A histidine sits in a surface loop of DNA ligase-1 from Comamonadaceae, just ahead of a helix bearing leucine, alanine and glutamate side chains. Its ring can both form hydrogen bonds and rest against nonpolar groups. This ligase is our target, and the binder is a 66-residue helical miniprotein.

Target sequence: MHTLPSTPLLRRTLLLIAAASAAPGWVWAEVPPLMLPKVYKPGMALDGYWVSEKYDGVRGYWDGKQLWTRGGQPITPPAWFTAGWPAVAMDGELWAGRGAFASAVSTMRQQAAADAAWRQMQFMVFDLPAHGAIFDLRLAALQELPLPPWVQPIKQSRIANPAALQALLRKTVQDGGEGLVLHRGESLYVGQRSDDLLKFKPFDDAEARVVGHIDGQGKYKGLLGALLVETPEGLRFKLGSGLSDAQRRAPPPVGSWVTYRFRDVNPSGIPRFASFLRLREEV

Starting binder: MSRVERLKIHIKATTALFPGLNRRRNATKDPKEKARIIARIDSLSKLDLILREELKKAKAAEAAKQ

A model of the two together, with the target as the first chain:
Amino acid sequence: MHTLPSTPLLRRTLLLIAAASAAPGWVWAEVPPLMLPKVYKPGMALDGYWVSEKYDGVRGYWDGKQLWTRGGQPITPPAWFTAGWPAVAMDGELWAGRGAFASAVSTMRQQAAADAAWRQMQFMVFDLPAHGAIFDLRLAALQELPLPPWVQPIKQSRIANPAALQALLRKTVQDGGEGLVLHRGESLYVGQRSDDLLKFKPFDDAEARVVGHIDGQGKYKGLLGALLVETPEGLRFKLGSGLSDAQRRAPPPVGSWVTYRFRDVNPSGIPRFASFLRLREEV
Amino acid sequence: MSRVERLKIHIKATTALFPGLNRRRNATKDPKEKARIIARIDSLSKLDLILREELKKAKAAEAAKQ
């Protein structure tokens, strides 16, 4: 955006408008900001939360007419996949089964890909973002929607105490699941991170922005040694494990977001045993 | 609790949201905010219609079991 407004009514507001000129295509009218989880921390109170399995797939936003990625790209499945879906917004996960994340991504990226690949997909619905009431009511309404068999509201339960939550996590992971999600029953749908939505996994995943590249040494001379990354909270650390040789030759660019896995944090909040998983795609 | 009873409760709770939304729509001077409220009312209206249709189906299913 290079042109300036010329009308007298806009002169005093010209500086306020400039920030919107570079906006990517997802933010305005098509895909609203989506609700995103924080990491569950031991000691957080559990009363008022619903607990569900965390499905490891691709986030899908159904706006009532069209299916979108989190990044605002259209998802174009075979016509039968979305035929008869209710004309209300649904927030969910396109899921190809436990341990099948790569299959879900591959299927989603190929337009009207092999019909057989889409027949393995389910849309696991966890919210009604346009409903406008608290989650208790959004969940109740979701449970009553007329949905085809491959579109399923996720199972939600109450958990009495931290020991029961830990036991549920262990059972979920033993059965091949990724982890759990906790969702505050009295929360409104707000497209941001907050304690209203929490994830809980035996290893936690997080995202950080690449702020620098650190040169490799020894066998990695001339290649990336580590990414210097910054968390949304402003903490910086080196991320030097989990990178393939191809990624060391063509690393995530400075300014991009990456996903990493870690076991816990030290007292200053720096992730321990962190390893690179992937460059975050707009899916 | 029967599906008929659950649906009645949900419809009542959803219906109760409209007076507040209508007052906000009528009071709002900002055209962008007014449009957001109108879109929210539209979304709730569509949901209300779906829930009422499901209620008709649930009542018919109960009658068929007598």
């Amino acid at each position: 955006m290079h042109t300036l407004p010329s009308t007298p009514l806009l002169r005093r507001t010209l500086l306020l408008i400039a920030a919107a000129s570079a906006a990517p295509g997802w933010v305005w009218a098509e895909v609203p900001p989506l609700m995103l989880p924080k990491v569950y921390k031991p000691g957080m109170a559990l009363d008022g939360y619903w607990v569900s399995e965390k499905y490891d797939g691709v986030r899908g936003y159904w706006d009532g007419k069209q299916l979108w990625t989190r990044g605002g790209q259209p998802i174009t499945p075979p016509a039968w996949f979305t035929a008869g879906w209710p004309a209300v917004a649904m927030d969910g996960e396109l899921w190809a089964g436990r341990g099948a994340f790569a299959s879900a991504v591959s299927t989603m990226r190929q337009q009207a890909a092999a019909d057989a690949a889409w027949r393995q997909m389910q849309f696991m619905v966890f919210d009604l973002p346009a409903h406008g009431a608290i989650f208790d009511l959004r969940l109740a309404a979701l449970q009553e929607l007329p949905l085809p068999p491959w579109v399923q509201p996720i199972k939600q339960s109450r958990i009495a105490n931290p020991a029961a939550l830990q036991a549920l996590l262990r059972k979920t992971v033993q059965d091949g699941g990724e982890g759990l999600v906790l969702h505050r029953g009295e929360s409104l749908y707000v497209g941001q991170r907050s304690d209203d939505l929490l994830k809980f996994k035996p290893f936690d995943d997080a995202e950080a922005r690449v702020v620098g590249h650190i040169d490799g040494q020894g066998k990695y001379k001339g290649l990336l040694g580590a990414l210097l990354v910054e968390t949304p909270e402003g903490l910086r650390f080196k991320l030097g494990s989990g990178l393939s040789d191809a990624q060391r030759r063509a690393p995530p660019p400075v300014g991009s977001w990456v996903t990493y896995r870690f076991r816990d944090v030290n007292p200053s909040g720096i992730p321990r045993f962190a390893s690179f998983l992937r460059l975050r795609e707009e899916v | 609790m029967s599906r008929v009873e659950r649906l009645k409760i949900h419809i009542k709770a959803t219906t109760a949201l409209f007076p507040g939304l209508n007052r906000r729509r009528n009071a709002t001077k900002d055209p962008k905010e007014k449009a957001r409220i109108i879109a929210r009312i539209d979304s709730l209206s569509k949901l209300d219609l779906i829930l009422r249709e499901e209620l008709k189906k649930a009542k018919a299913a109960e009658a068929a079991k007598q």

Each trial makes one or more swaps in the baseline, the best binder so far. Every structure and outcome here is a computational prediction about the interface, and none is measured.

The first trial puts histidine in place of Glu54, in the binder's second helix. The starting design has no reliable placement on the target, so the glutamate has no contacts to describe. The swap is computed to be unfavorable. The variant has no settled position either, leaving the cause unclear.

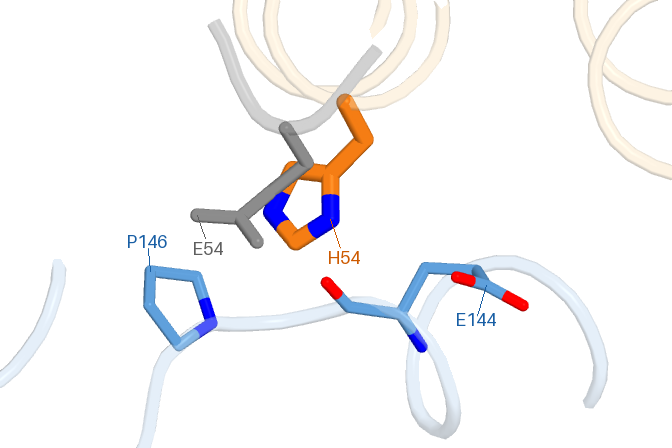
Histidine in place of Glu54 near target Glu144 and Pro146, with the old side chain gray, the new one orange and target residues blue. Only one of the repeated predictions is pictured each time, with dashes for its possible hydrogen bonds; the text follows the consensus of the predictions, so the two can differ.

Next come lysine in place of Arg3 and methionine in place of Leu7, both in the first helix, along with phenylalanine in place of Glu54. None of the old residues has a defined partner. Predicted binding is weaker. The placement stays uncertain, and no single swap can be blamed.

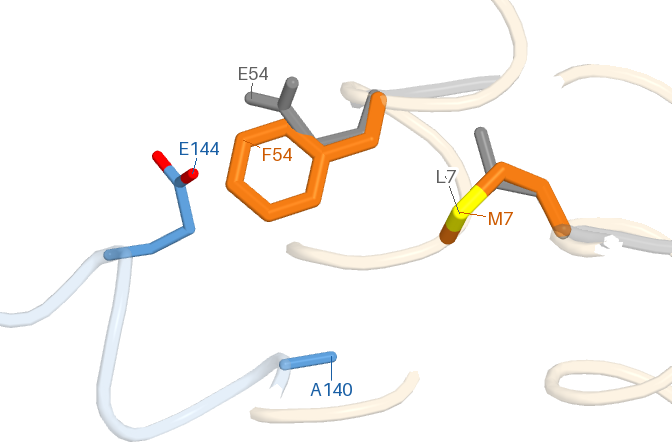
Phenylalanine in place of Glu54 and methionine in place of Leu7, with target Ala140 and Glu144.

Tyrosine in place of Ile50 brings an aromatic ring to a second-helix position with no established contacts. This is predicted to be deleterious, and there is no dependable pose to explain why.

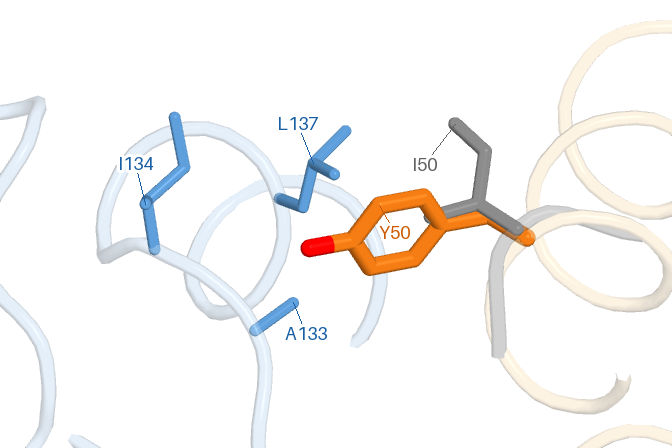
Tyrosine in place of Ile50, with target Ala133, Ile134 and Leu137.

Valine in place of Leu7 shortens a first-helix side chain whose partners are likewise unknown. The swap is predicted to destabilize the complex. The binder still finds no clear seat, and the starting design remains the baseline.

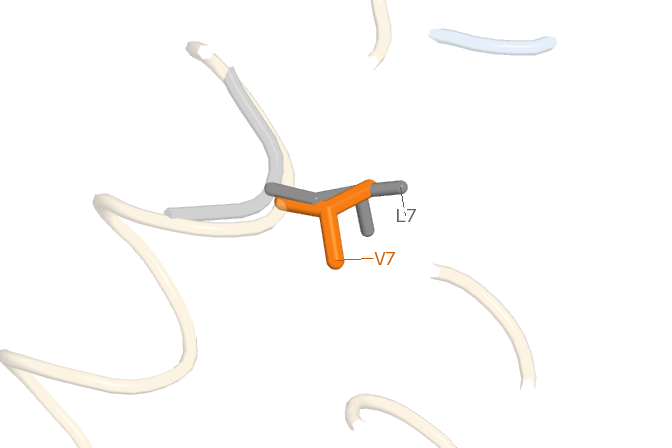
Valine in place of Leu7, with no target residue near enough to draw.

Alanine in place of Lys46 trims a long, charged side chain, also without defined contacts, from the second helix. Predicted binding is far stronger. The binder now takes a definite position, with Ala46 against Ala87 in a target loop. A methyl group probably allows a close approach that lysine obstructs. This design becomes the baseline.

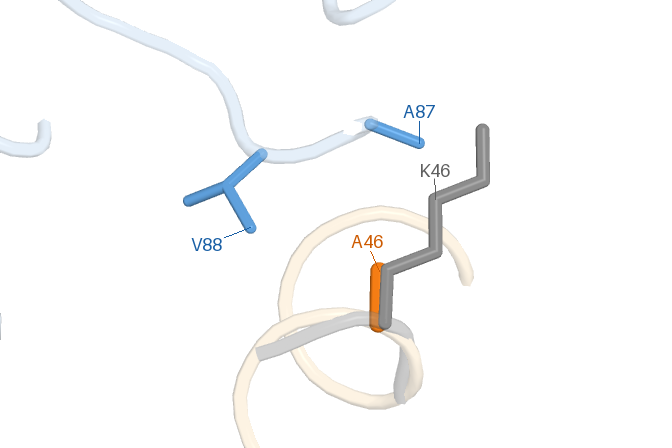
Alanine in place of Lys46, with target Ala87 and Val88.

Nearby, asparagine goes in place of Leu44, which leans on the target's His131. The swap is computed to be favorable and is kept. The binder shifts, and Asn44 still touches His131 while hydrogen bonding to the backbone of target Ala130 and His131. Loops often leave backbone groups free, which may be why an amide suits this spot better than a hydrocarbon.

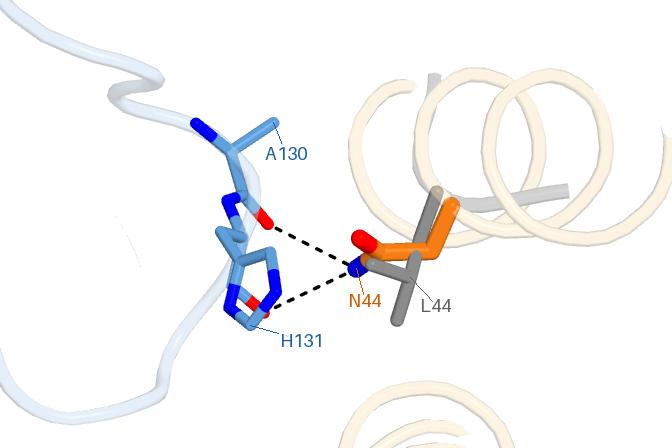
Asparagine in place of Leu44, with target Ala130 and His131.

The next trial combines leucine in place of Ile41, valine in place of Leu47 and methionine in place of Leu51, all in the second helix. Ile41 has no consistent partner, Leu47 rests on target Val88 and Ala141, and Leu51 meets target Glu144. Together the swaps are predicted to destabilize the complex greatly, and the defined pose disappears. Lost reach at position 47 is a plausible cause, though the trial does not isolate it.

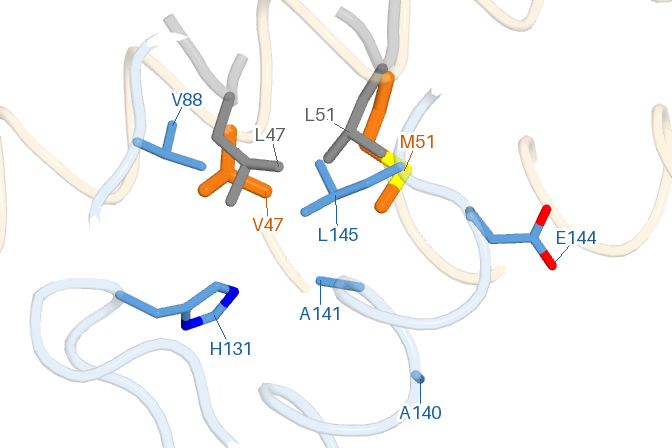
Valine in place of Leu47 and methionine in place of Leu51, with target residues including Val88, Ala141 and Glu144.

Tyrosine in place of Leu47 changes only the residue lying against target Val88 and Ala141. Predicted binding is far weaker, and the binder can no longer be placed reliably. The space between the target's loop and helix likely accommodates leucine but not a large, rigid ring with a polar tip.

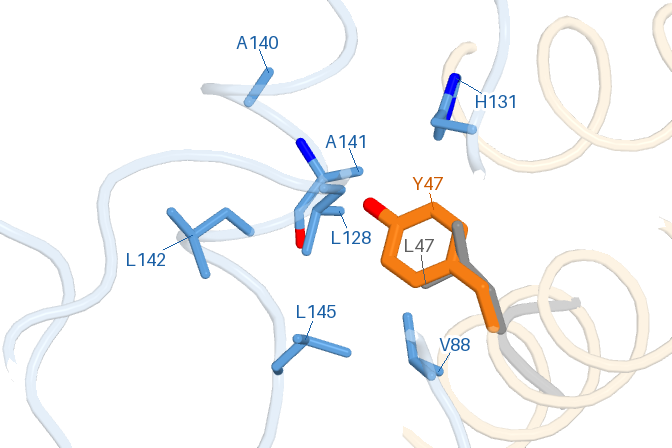
Tyrosine in place of Leu47, with target residues including Val88, Leu128, His131 and Ala141.

Aspartate in place of Glu54 keeps the charge but shortens a side chain that only grazes target Glu144 and Pro146. The swap is computed to be strongly unfavorable, and the pose again becomes uncertain. Such faint contacts do not explain so large an effect. Aspartate's poorer fit to helices may contribute, though that would not account for every replacement tried here.

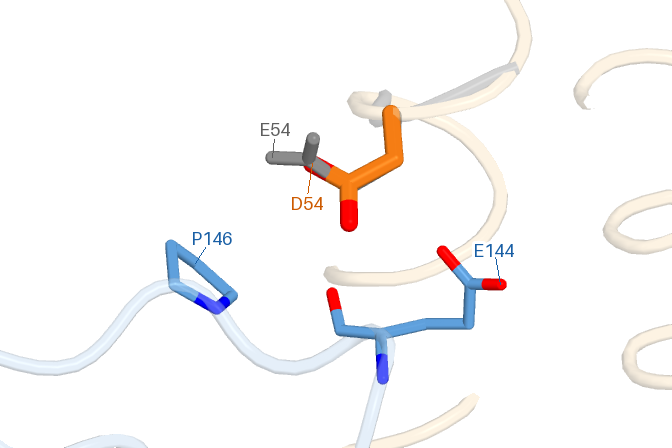
Aspartate in place of Glu54, with target Glu144 and Pro146.

Valine goes in place of Lys32, a second-helix residue that forms a salt bridge with target Glu30. The change is predicted to be neutral, and the baseline keeps its lysine. Val32 makes no lasting contact with the target, suggesting that the bridge adds little, as is common for charge pairs exposed to water.

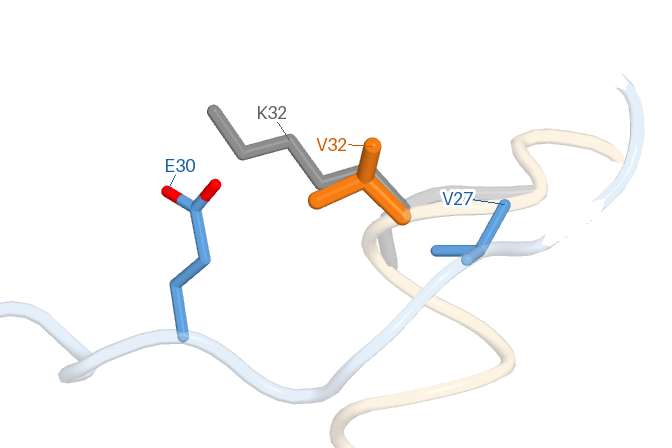
Valine in place of Lys32, with target Val27 and Glu30.

In the first helix, one trial brings valine in place of Ala13, phenylalanine in place of Leu17 and aspartate in place of Asn26. Ala13 just brushes target Leu137, Leu17 lies on target His131 and Gly132, and Asn26 has no regular partner. The set is predicted to be beneficial, and all three swaps carry forward. Val13 now presses on the target's Leu137, Phe17 covers its Gly132 and Ala133, and Asp26 remains unengaged. Meanwhile, binder Asn44 loses its packing and hydrogen bond with target His131. Fuller nonpolar contact may outweigh that loss, but the credit cannot be divided among the swaps.

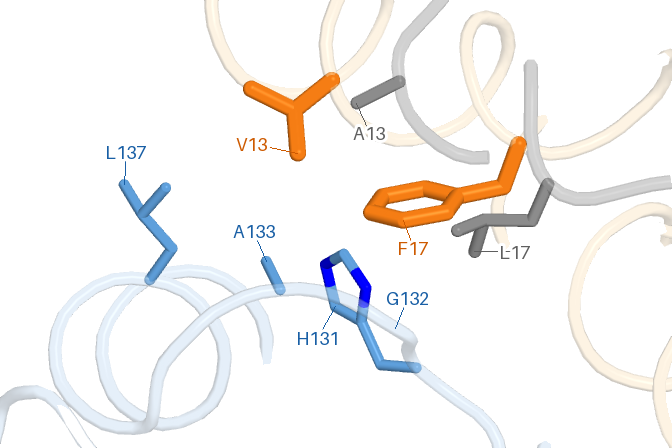
Phenylalanine in place of Leu17 and valine in place of Ala13, with target His131, Gly132, Ala133 and Leu137.

Leucine in place of His10 alters a first-helix residue that touches target Ala140. It is predicted to stabilize the complex and joins the baseline. Leu10 spreads across target Leu137, Ala140 and Ala141, a nonpolar patch that probably suits it better than a polar ring. Elsewhere, binder Thr14 gains a hydrogen bond to target His131, and binder Leu47 picks up contact with target Ala141. The binder's Ile50 leaves target Pro86, and its Glu54 comes near the like charge of target Glu144.

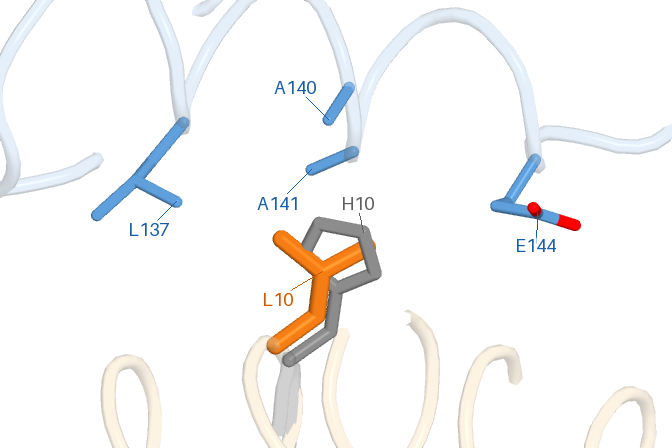
Leucine in place of His10, with target Leu137, Ala140, Ala141 and Glu144.

Another trial puts phenylalanine in place of Leu10, leucine in place of Phe17 and serine in place of Arg40. Leu10 and Phe17 hold the patches just described, while Arg40, in the second helix, lies against target Ala130 and hydrogen bonds to its backbone. Predicted binding is weaker. Phe10 touches target Ala140 and Glu144 but misses Leu137 and Ala141. Leu17 returns to target His131, and Ser40 meets target Ala130 without the hydrogen bond. Other contacts come and go, and the salt bridge from binder Arg36 to target Glu30 breaks. Any of these losses could matter.

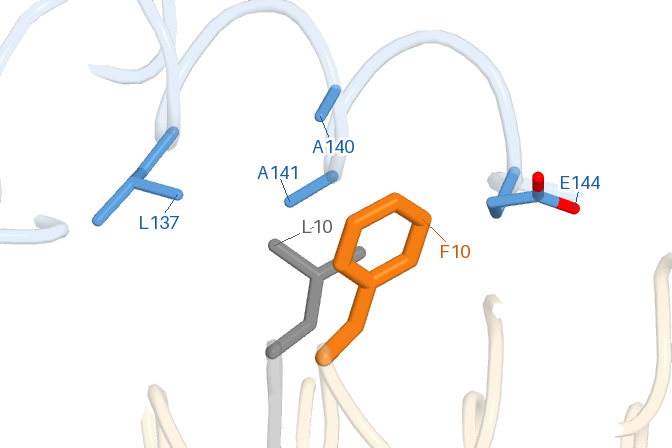
Phenylalanine in place of Leu10, with target Leu137, Ala140, Ala141 and Glu144.

Tyrosine in place of Ala46 enlarges the side chain facing target Ala87. The swap is predicted to be deleterious, even though Tyr46 reaches target Pro86, Ala87 and Val88. As with lysine, bulk here may hold the helix away from its best position.

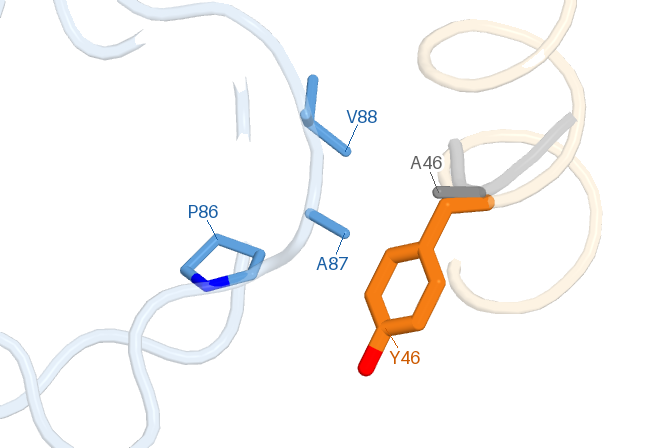
Tyrosine in place of Ala46, with target Pro86, Ala87 and Val88.

The best design overall carries Leu10, Val13, Phe17, Asp26, Asn44 and Ala46. Its interface is modelled with confidence, and its predicted binding is far stronger than that of the start.

Final binder: MSRVERLKILIKVTTAFFPGLNRRRDATKDPKEKARIIARIDSNSALDLILREELKKAKAAEAAKQ

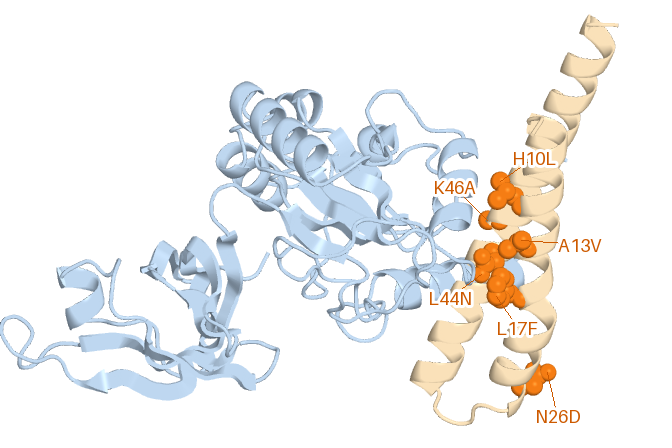
The whole final complex, with the target pale blue, the binder pale orange and side chains that differ from the start as orange spheres.

Against this target, the predictions favor a closely fitted nonpolar core. The clearest preferences are a small residue at binder position 46 facing target Ala87, leucine at 47 against target Val88, His131 and Ala141, and leucine at 10 on the target's helix. Binder Val13 and Phe17, supported only as part of a group, extend this surface, as do Ile50 and Leu51.

Around that core, the models favor polar partners for the target's loops: asparagine at 44 for the backbone of Ala130 and, less directly tested, arginine at 40 for the same backbone, threonine at 14 for His131 and serine at 43 for the backbone of Ala89. Binder Arg3 and Arg6 pair with target Glu144, and Arg36 with target Glu30, while the binder's Lys32 appears dispensable. The predictions argue against bulk at 46, tyrosine at 47 and shortening Glu54 to aspartate, however conservative that swap looks.